# Reshaping a minibinder for an S1 domain from Kordia

A proline set in a helix, with a tyrosine beside it, marks this binding site on the S1 RNA-binding domain-containing protein from Kordia. The two rings offer a largely nonpolar surface, against which a helical minibinder of 79 residues was modelled.

Target sequence: MIRNINSWNTLKKELHIGEIISGKVFKIEPHGIYIDINKKFYGIVLAPYISKNRITVENYPKIGEIVTGLIIHFSEEIDQKNIEFNYVVVSMKDYISKSESSI

Starting binder: MTEKEALDKIKDEIADIYEIFKKNGFSTEDFIKFLRRYLKVVAKNPGSPLGRILGDIIGDDEALEDFVKDILDFLEARQ

Modelled complex:
Amino acid sequence: MIRNINSWNTLKKELHIGEIISGKVFKIEPHGIYIDINKKFYGIVLAPYISKNRITVENYPKIGEIVTGLIIHFSEEIDQKNIEFNYVVVSMKDYISKSESSI
Amino acid sequence: MTEKEALDKIKDEIADIYEIFKKNGFSTEDFIKFLRRYLKVVAKNPGSPLGRILGDIIGDDEALEDFVKDILDFLEARQ
């Protein structure tokens, strides 16, 4: 991700808060799941945004599963080597709630 | 919403999540990594009074780390 600021700024112009996005789960951690959204940056669904119920890691979506959610934030981090670590924060919970209200 | 109300609300929400981490045997380090990321998302929500208030409290990385420590102290005191 070194020198990705122009690509990141371009991604933030292409994607918008509240937009529906899908991704394939490629990593599962206690804090959340990492999804490949077919962009130069991946998505993260933080644990509270996976489901409206507080669920455990064994009930998280599995590696290879395609999940759908709403974009809620564009996060910018810097690791201990001063390398930018930027990602799209996605909420499955808010997507499910939005879908249920349309029934 | 007052600052006290916002702090109480976020602390209660975090305490619920912390219980899930403990129940599943996750490390304190895992929880802290989650907490940093979660608080940044909540604090950057411009459409909520909670987000605006938290954004003022944790406006930079140093303030965020101080708040994380306060949350951890709060959680330990509840045990």

All structures and changes in binding described here were predicted by computer, and none was measured in an experiment.

At the start, the binder's first helix laid Ile17, Ile20 and Phe21 across target Pro48, Ile55, Pro30 and His31, and Phe26 in the following loop also met Pro30. From the second helix, Phe34 and Tyr38 rested on target Pro48, while Arg37, Val41 and Lys44 reached the neighbouring strands. Each trial altered the working design, meaning the best binder found up to that point.

## 1. Asn24→Ala + Val41→Ala + Lys44→Ser

Computed binding went down with Asn24→Ala + Val41→Ala + Lys44→Ser. Binder Val41 had nestled among target Tyr49, Ile72, His73 and Val89, but the smaller alanine reached only Tyr49. Ala24 gave up a faint contact with target Val57, and Ser44 gained a hydrogen bond to target His73. The underfilled patch at position 41 was the likeliest cost, although the mutations were not separated.

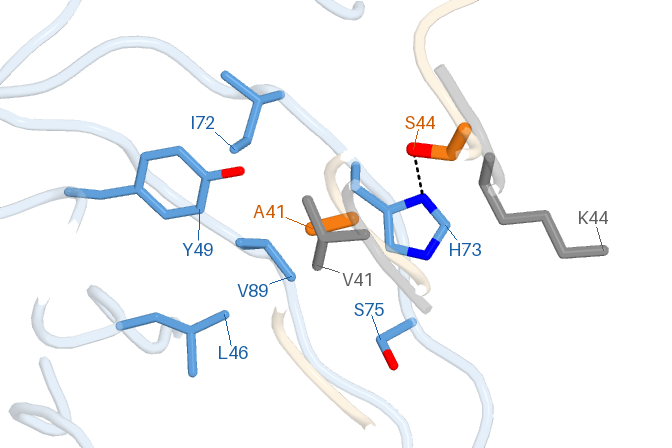
Val41→Ala and Lys44→Ser, with old side chains in gray, new ones in orange, and target residues including Tyr49, Ile72 and His73 in blue. These views use one predicted model apiece and draw its polar contacts as dashes; a bond that most other predictions lack is treated as absent in the text.

## 2. Phe26→Trp + Asp30→Leu + Val41→Thr

Phe26→Trp + Asp30→Leu + Val41→Thr was predicted to diminish binding. Tryptophan kept the loop's contact with target Pro30, and binder position 30 had no lasting partner either way. Threonine resembles valine in shape, yet it retained only target Tyr49, suggesting that a hydroxyl is a poor substitute for a methyl group in this mostly hydrophobic patch.

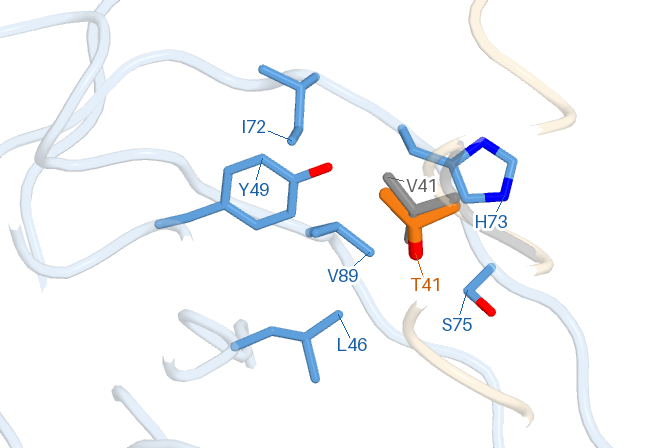
Val41→Thr beside target Tyr49, Ile72, His73 and Val89.

## 3. Glu13→Trp + Phe26→Tyr + Arg37→Lys

Predicted binding was far weaker after Glu13→Trp + Phe26→Tyr + Arg37→Lys, and the binder could not be placed reliably. Its Arg37 had formed a salt bridge with target Glu77 and hydrogen bonds with target His31 and Tyr34. Lysine keeps the charge but lacks the broad guanidinium group that can serve several partners at once. A bulky tryptophan near target Arg54 may also have interfered, and the effect of the loop tyrosine could not be told apart.

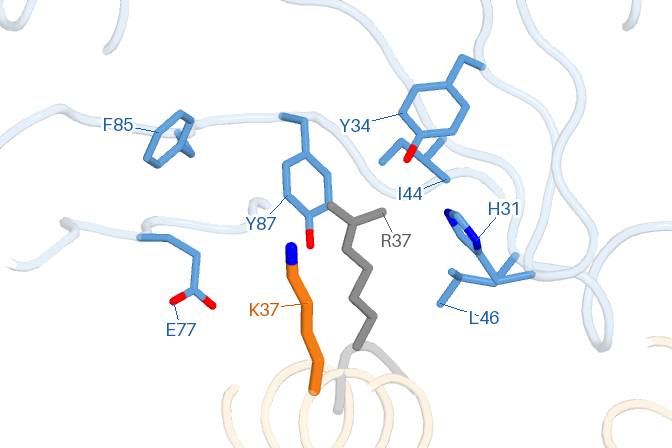
Arg37→Lys with target His31, Tyr34, Leu46 and Glu77.

## 4. Asn24→Ala + Lys40→Arg + Val41→Ala

The combination Asn24→Ala + Lys40→Arg + Val41→Ala was predicted to destabilize the complex. Binder positions 24 and 40 made at most glancing contacts before or after. Ala41 again lost target Ile72, His73 and Val89, which added to the suspicion that alanine was too small there, though both trials with Ala41 also carried Ala24.

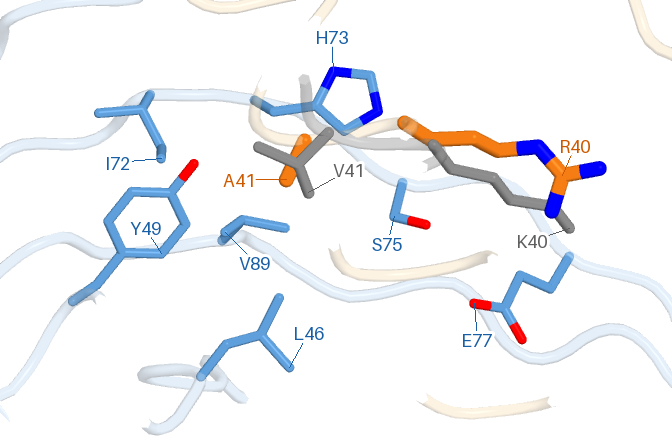
Val41→Ala and Lys40→Arg near target Tyr49, Ile72, His73 and Glu77.

## 5. Arg37→Ile

On its own, Arg37→Ile was predicted to be damaging. Isoleucine still lay against target Leu46, but it could form neither the salt bridge to Glu77 nor the hydrogen bonds to His31 and Tyr34. Binder Val41 also slipped off target Val89, and a new contact between binder Asp61 and target Ile78 did not make up the difference. The arginine's polar end therefore appeared to contribute something that hydrocarbon could not.

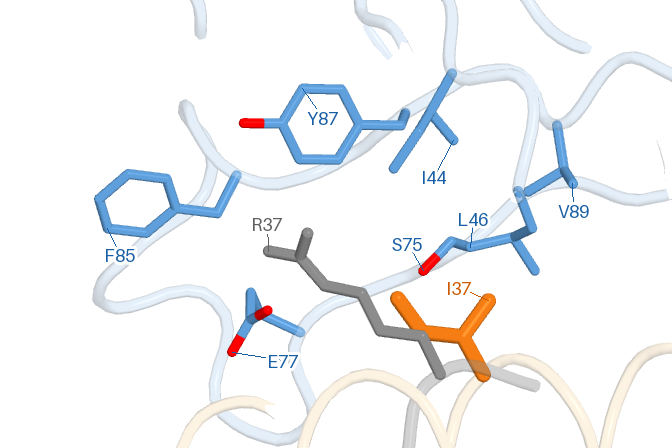
Arg37→Ile among target Leu46, Glu77 and Tyr87.

## 6. Ile17→Pro + Arg37→Tyr + Val41→Phe

With Ile17→Pro + Arg37→Tyr + Val41→Phe, computed binding fell steeply. No dependable model of the complex emerged, so the causes can only be inferred. Proline tends to break a helix, here where the binder met target Pro48. Tyrosine removed the charge facing target Glu77, and phenylalanine may have overfilled the space that valine had occupied.

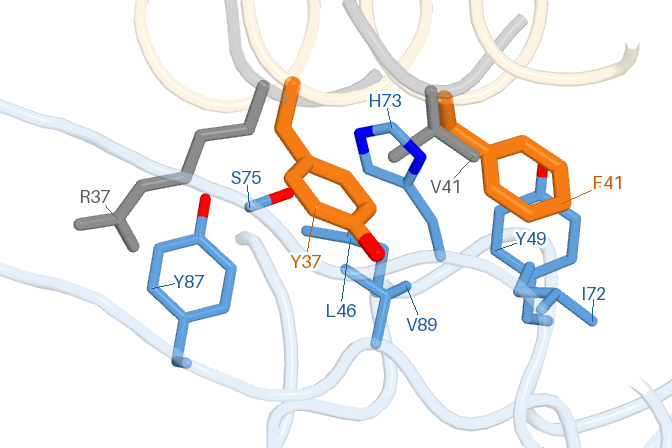
Arg37→Tyr and Val41→Phe, laid onto the earlier design's pose, near target Leu46, Tyr49 and His73.

## 7. Lys44→Gln

Lys44→Gln was predicted to be tolerated, leaving binding about the same. Glutamine stayed against target His73 and added a hydrogen bond to it. Such bonds often bring little at the edge of an interface, where they replace bonds to water. The starting binder remained the working design.

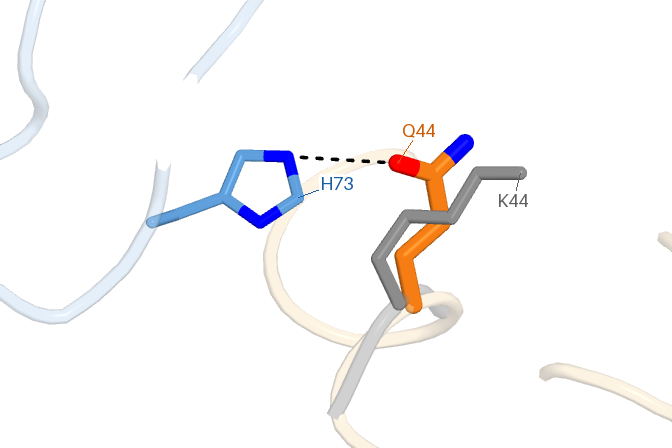
Lys44→Gln next to target His73.

## 8. Ile17→Thr + Ile20→Asn + Lys44→Ser

Ile17→Thr + Ile20→Asn + Lys44→Ser was predicted to boost binding, and all three mutations entered the working design. Binder position 17 shifted its contact from target Pro48 to Ala47. Where Ile20 had leaned on target Ile55, Asn20 met Val57 and hydrogen-bonded to Tyr60. Ser44 made a hydrogen bond to target His73.

Smaller polar side chains may suit this mixed surface, but no single mutation could be credited. Ser44 had also been part of the unfavourable set in trial 1.

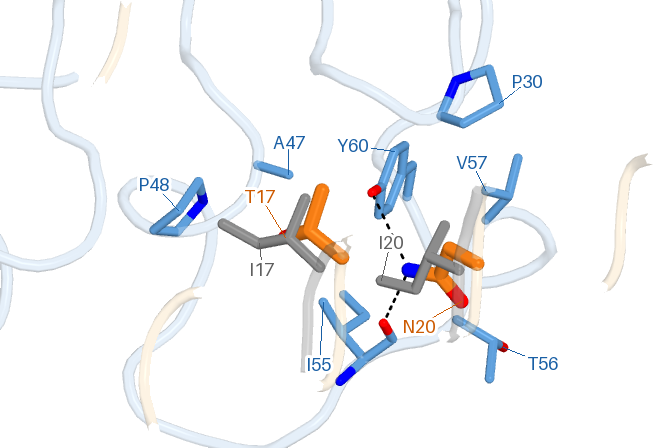
Ile20→Asn and Ile17→Thr, with the old binder laid onto the new pose, near target Ala47, Pro48, Ile55, Val57 and Tyr60.

## 9. Phe21→Trp + Arg37→Tyr + Val41→Gln

A large drop in computed binding followed Phe21→Trp + Arg37→Tyr + Val41→Gln, leaving no trustworthy bound arrangement. In the working design, Arg37 no longer bonded to target His31 and Tyr34 but still paired with Glu77, a salt bridge that tyrosine cannot make. Glutamine brought a polar amide to the patch around target Ile72 and Val89, while tryptophan may have crowded target Pro30 and His31.

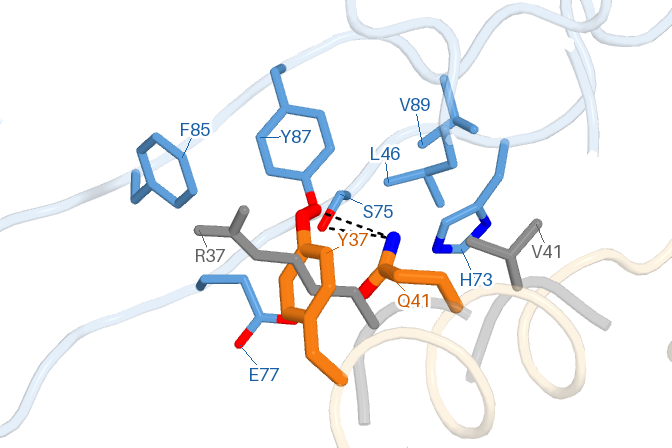
Arg37→Tyr and Val41→Gln with target His73, Glu77, Tyr87 and Val89.

## 10. Thr17→Ala + Phe34→Ala + Lys40→Arg

Thr17→Ala + Phe34→Ala + Lys40→Arg was predicted to be severely damaging, and the binder's placement became uncertain. Its Phe34 had spanned target His31, Leu46 and Pro48, whereas Thr17 had met Ala47 and Lys40 had only grazed His73. Removing the aromatic ring probably left a hollow in the middle of the interface, though this mutation was not tested alone.

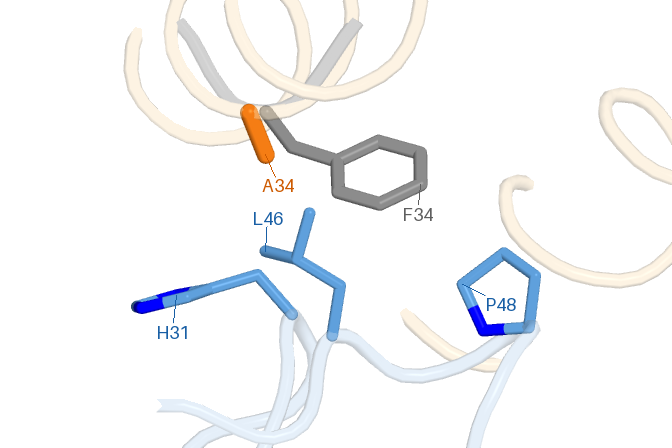
Phe34→Ala, laid onto the earlier design's pose, facing target His31, Leu46 and Pro48.

## 11. Phe21→Val + Arg37→Asp + Val41→Ile

Predicted binding was weaker with Phe21→Val + Arg37→Asp + Val41→Ile. Isoleucine preserved all of Val41's contacts, but the short Val21 scarcely reached target Pro30 and His31. Asp37 lost the salt bridge and instead hydrogen-bonded to target Ser75 and Tyr87, while binder Lys33 took over the pairing with target Glu77. Binder Ser44 also lost its bond to target His73. The new polar contacts apparently did not repay these losses.

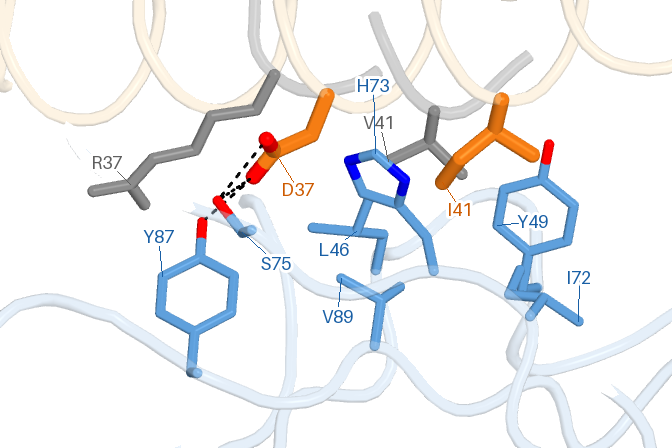
Val41→Ile and Arg37→Asp beside target Tyr49, His73, Ser75 and Tyr87.

## 12. Phe21→Asp + Phe34→Gln + Arg37→Glu

Together, Phe21→Asp + Phe34→Gln + Arg37→Glu were predicted to destabilize the complex greatly. The new contacts could not be read with confidence. Both phenylalanines had covered the surface around target Pro30, His31 and Pro48, which polar replacements would probably do poorly. Glutamate at position 37 also risked repelling target Glu77.

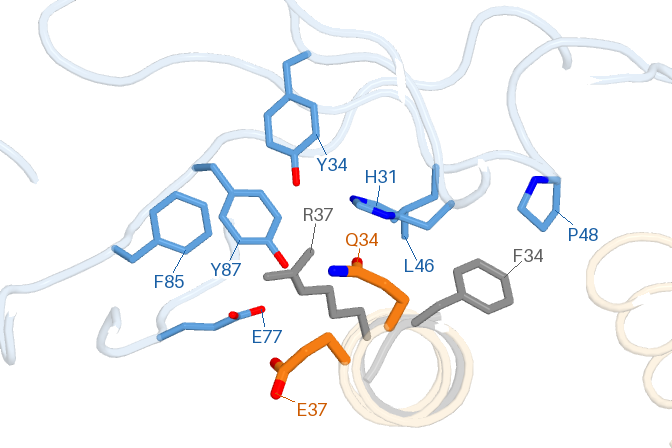
Arg37→Glu and Phe34→Gln, laid onto the earlier design's pose, near target His31, Pro48 and Glu77.

## 13. Thr28→Asp

Thr28→Asp lowered computed binding. This position in the binder's second helix made no persistent contact with the target as either residue, so the contacts did not explain the result.

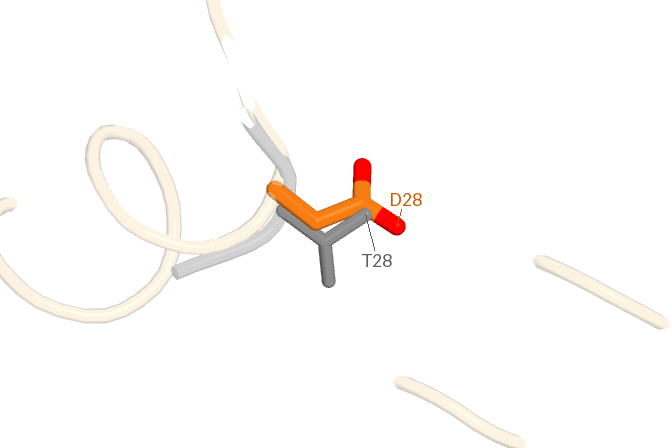
Thr28→Asp, with no target residue close enough to be drawn.

## 14. Glu13→Ala + Phe21→Met + Phe26→Tyr

Computed binding went up sharply with Glu13→Ala + Phe21→Met + Phe26→Tyr, and this variant became the working design. Tyr26 kept its ring on target Pro30 and added a hydrogen bond to Glu29, which phenylalanine's side chain cannot offer. Flexible Met21 maintained the contacts with target Pro30 and His31. Ala13 gave up a salt bridge to target Lys93 and lightly brushed Pro48, while binder Thr17 gained contact with target His31.

The new hydrogen bond and a closer fit of the first helix were both plausible causes. Tyr26 had also appeared in trial 3, a reminder that a combined result does not judge each member.

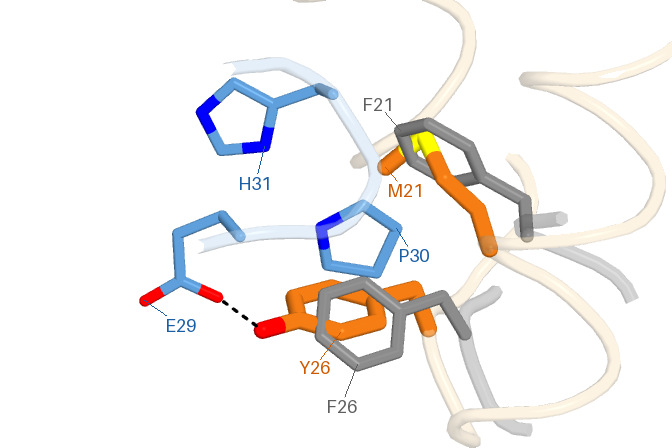
Phe21→Met and Phe26→Tyr against target Glu29, Pro30 and His31.

## 15. Lys40→Gln

The single mutation Lys40→Gln was predicted to diminish binding greatly. Lysine had only skimmed target His73, and glutamine found no steady partner. The binder nevertheless shifted, taking Met21 off target Pro30 and His31, and Thr17 off His31. The local contacts did not account for this movement, although the lost positive charge may have played a part.

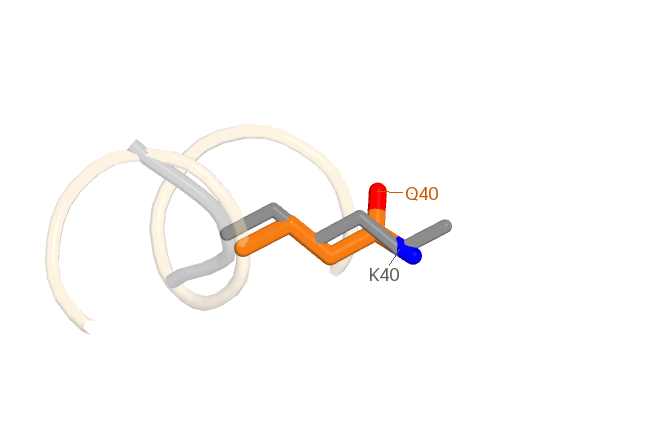
Lys40→Gln, with the old binder laid onto the new pose and no target residue near enough to be drawn.

## 16. Asp16→Glu + Arg37→Tyr + Ser44→Leu

Asp16→Glu + Arg37→Tyr + Ser44→Leu left predicted binding much weaker, with no reliable docking. Each replaced residue had made polar contacts: Asp16 with target Arg54, Arg37 with target Glu77 and Tyr87, and Ser44 with target His73. Glutamate preserved the charge at position 16, but leucine's side chain cannot hydrogen-bond, and tyrosine is uncharged. Every variant with Tyr37 had fared very poorly, though always alongside other mutations.

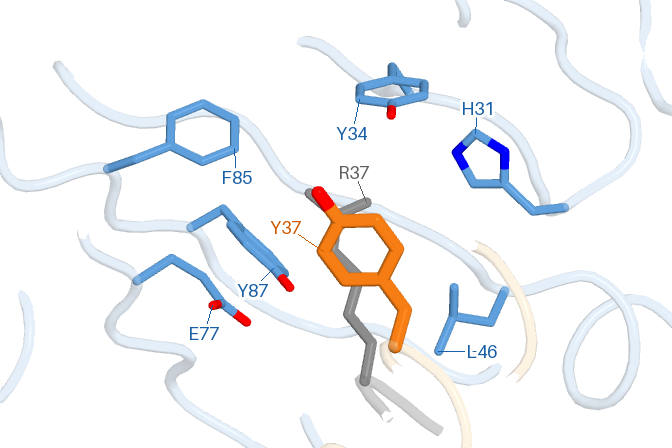
Arg37→Tyr among target His31, Tyr34, Glu77 and Tyr87.

## 17. Val42→Lys

Val42→Lys was predicted to be highly damaging, and the binder no longer took up a well-defined position. Valine had made only marginal contact with target Tyr49, seemingly too little to explain so large an effect. A long, charged side chain may have disturbed either the nearby nonpolar interface or the binder's own packing.

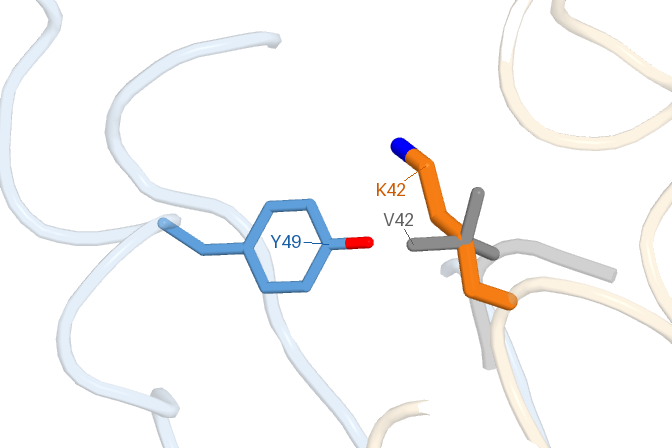
Val42→Lys, laid onto the earlier design's pose, beside target Tyr49.

## 18. Leu75→Ser

Leu75→Ser was predicted to be advantageous and was kept. Neither residue at this position in the binder's fourth helix had a lasting contact with the target, but the first helix adjusted. Ala13 settled onto target Pro48, Asn20 hydrogen-bonded to the backbone of target Ile55, and Thr17 lost target His31. Binder Arg78 also came close to the like-charged target Arg54. The benefit was presumably indirect, perhaps arising from altered packing between the binder's helices.

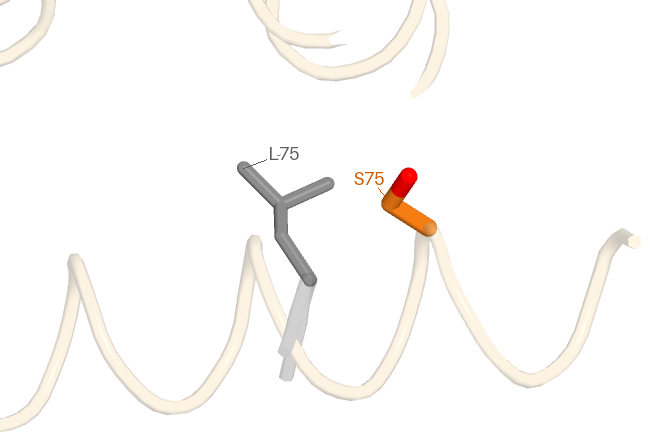
Leu75→Ser in the binder, with no target residue close enough to be drawn.

## The resulting design and what the target favours

The best design came from trial 18, and its predicted binding was far stronger than that of the start, with a confidently modelled interface. It carried Glu13→Ala + Ile17→Thr + Ile20→Asn + Phe21→Met + Phe26→Tyr + Lys44→Ser + Leu75→Ser.

Final binder: MTEKEALDKIKDAIADTYENMKKNGYSTEDFIKFLRRYLKVVASNPGSPLGRILGDIIGDDEALEDFVKDILDFSEARQ

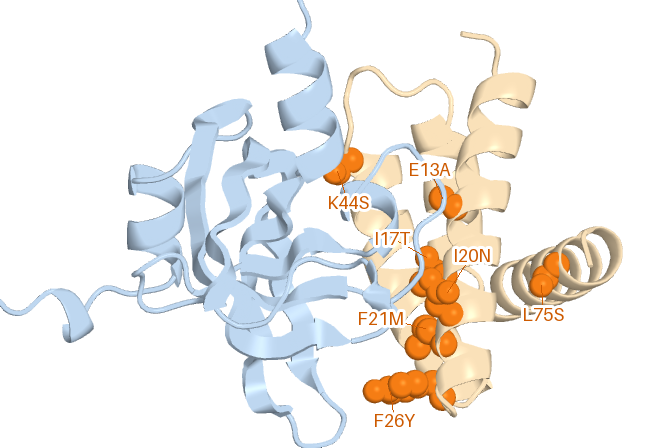
The whole final complex, with the target in pale blue, the binder in pale orange and side chains that differ from the start as orange spheres.

The predictions favour a nonpolar centre on the binder's second helix. Aromatic Phe34 and Tyr38 covered target Pro48 and its neighbours, although Tyr38 was never varied. Position 41 appears to need a branched hydrophobic side chain, since valine and isoleucine both reached across target Tyr49, Ile72, His73 and Val89. Beside this centre, arginine is favoured at position 37, opposite target Glu77.

Around the edge, the predictions favour small or polar residues, mostly judged in groups: Ala13 and Thr17 by target Pro48 and Ala47, Asn20 by Ile55, and Ser44 by His73. Met21 and Tyr26 suited the target's stretch from Glu29 to His31, and acidic Asp16 and Glu19 paired with target Arg54.

The predictions argue against replacing Arg37, stripping the ring from position 34, putting short side chains at position 21, or making position 41 tiny, polar or aromatic. They also disfavour Asp28, Gln40 and Lys42 while favouring binder Ser75, so positions with little or no target contact deserve care as well.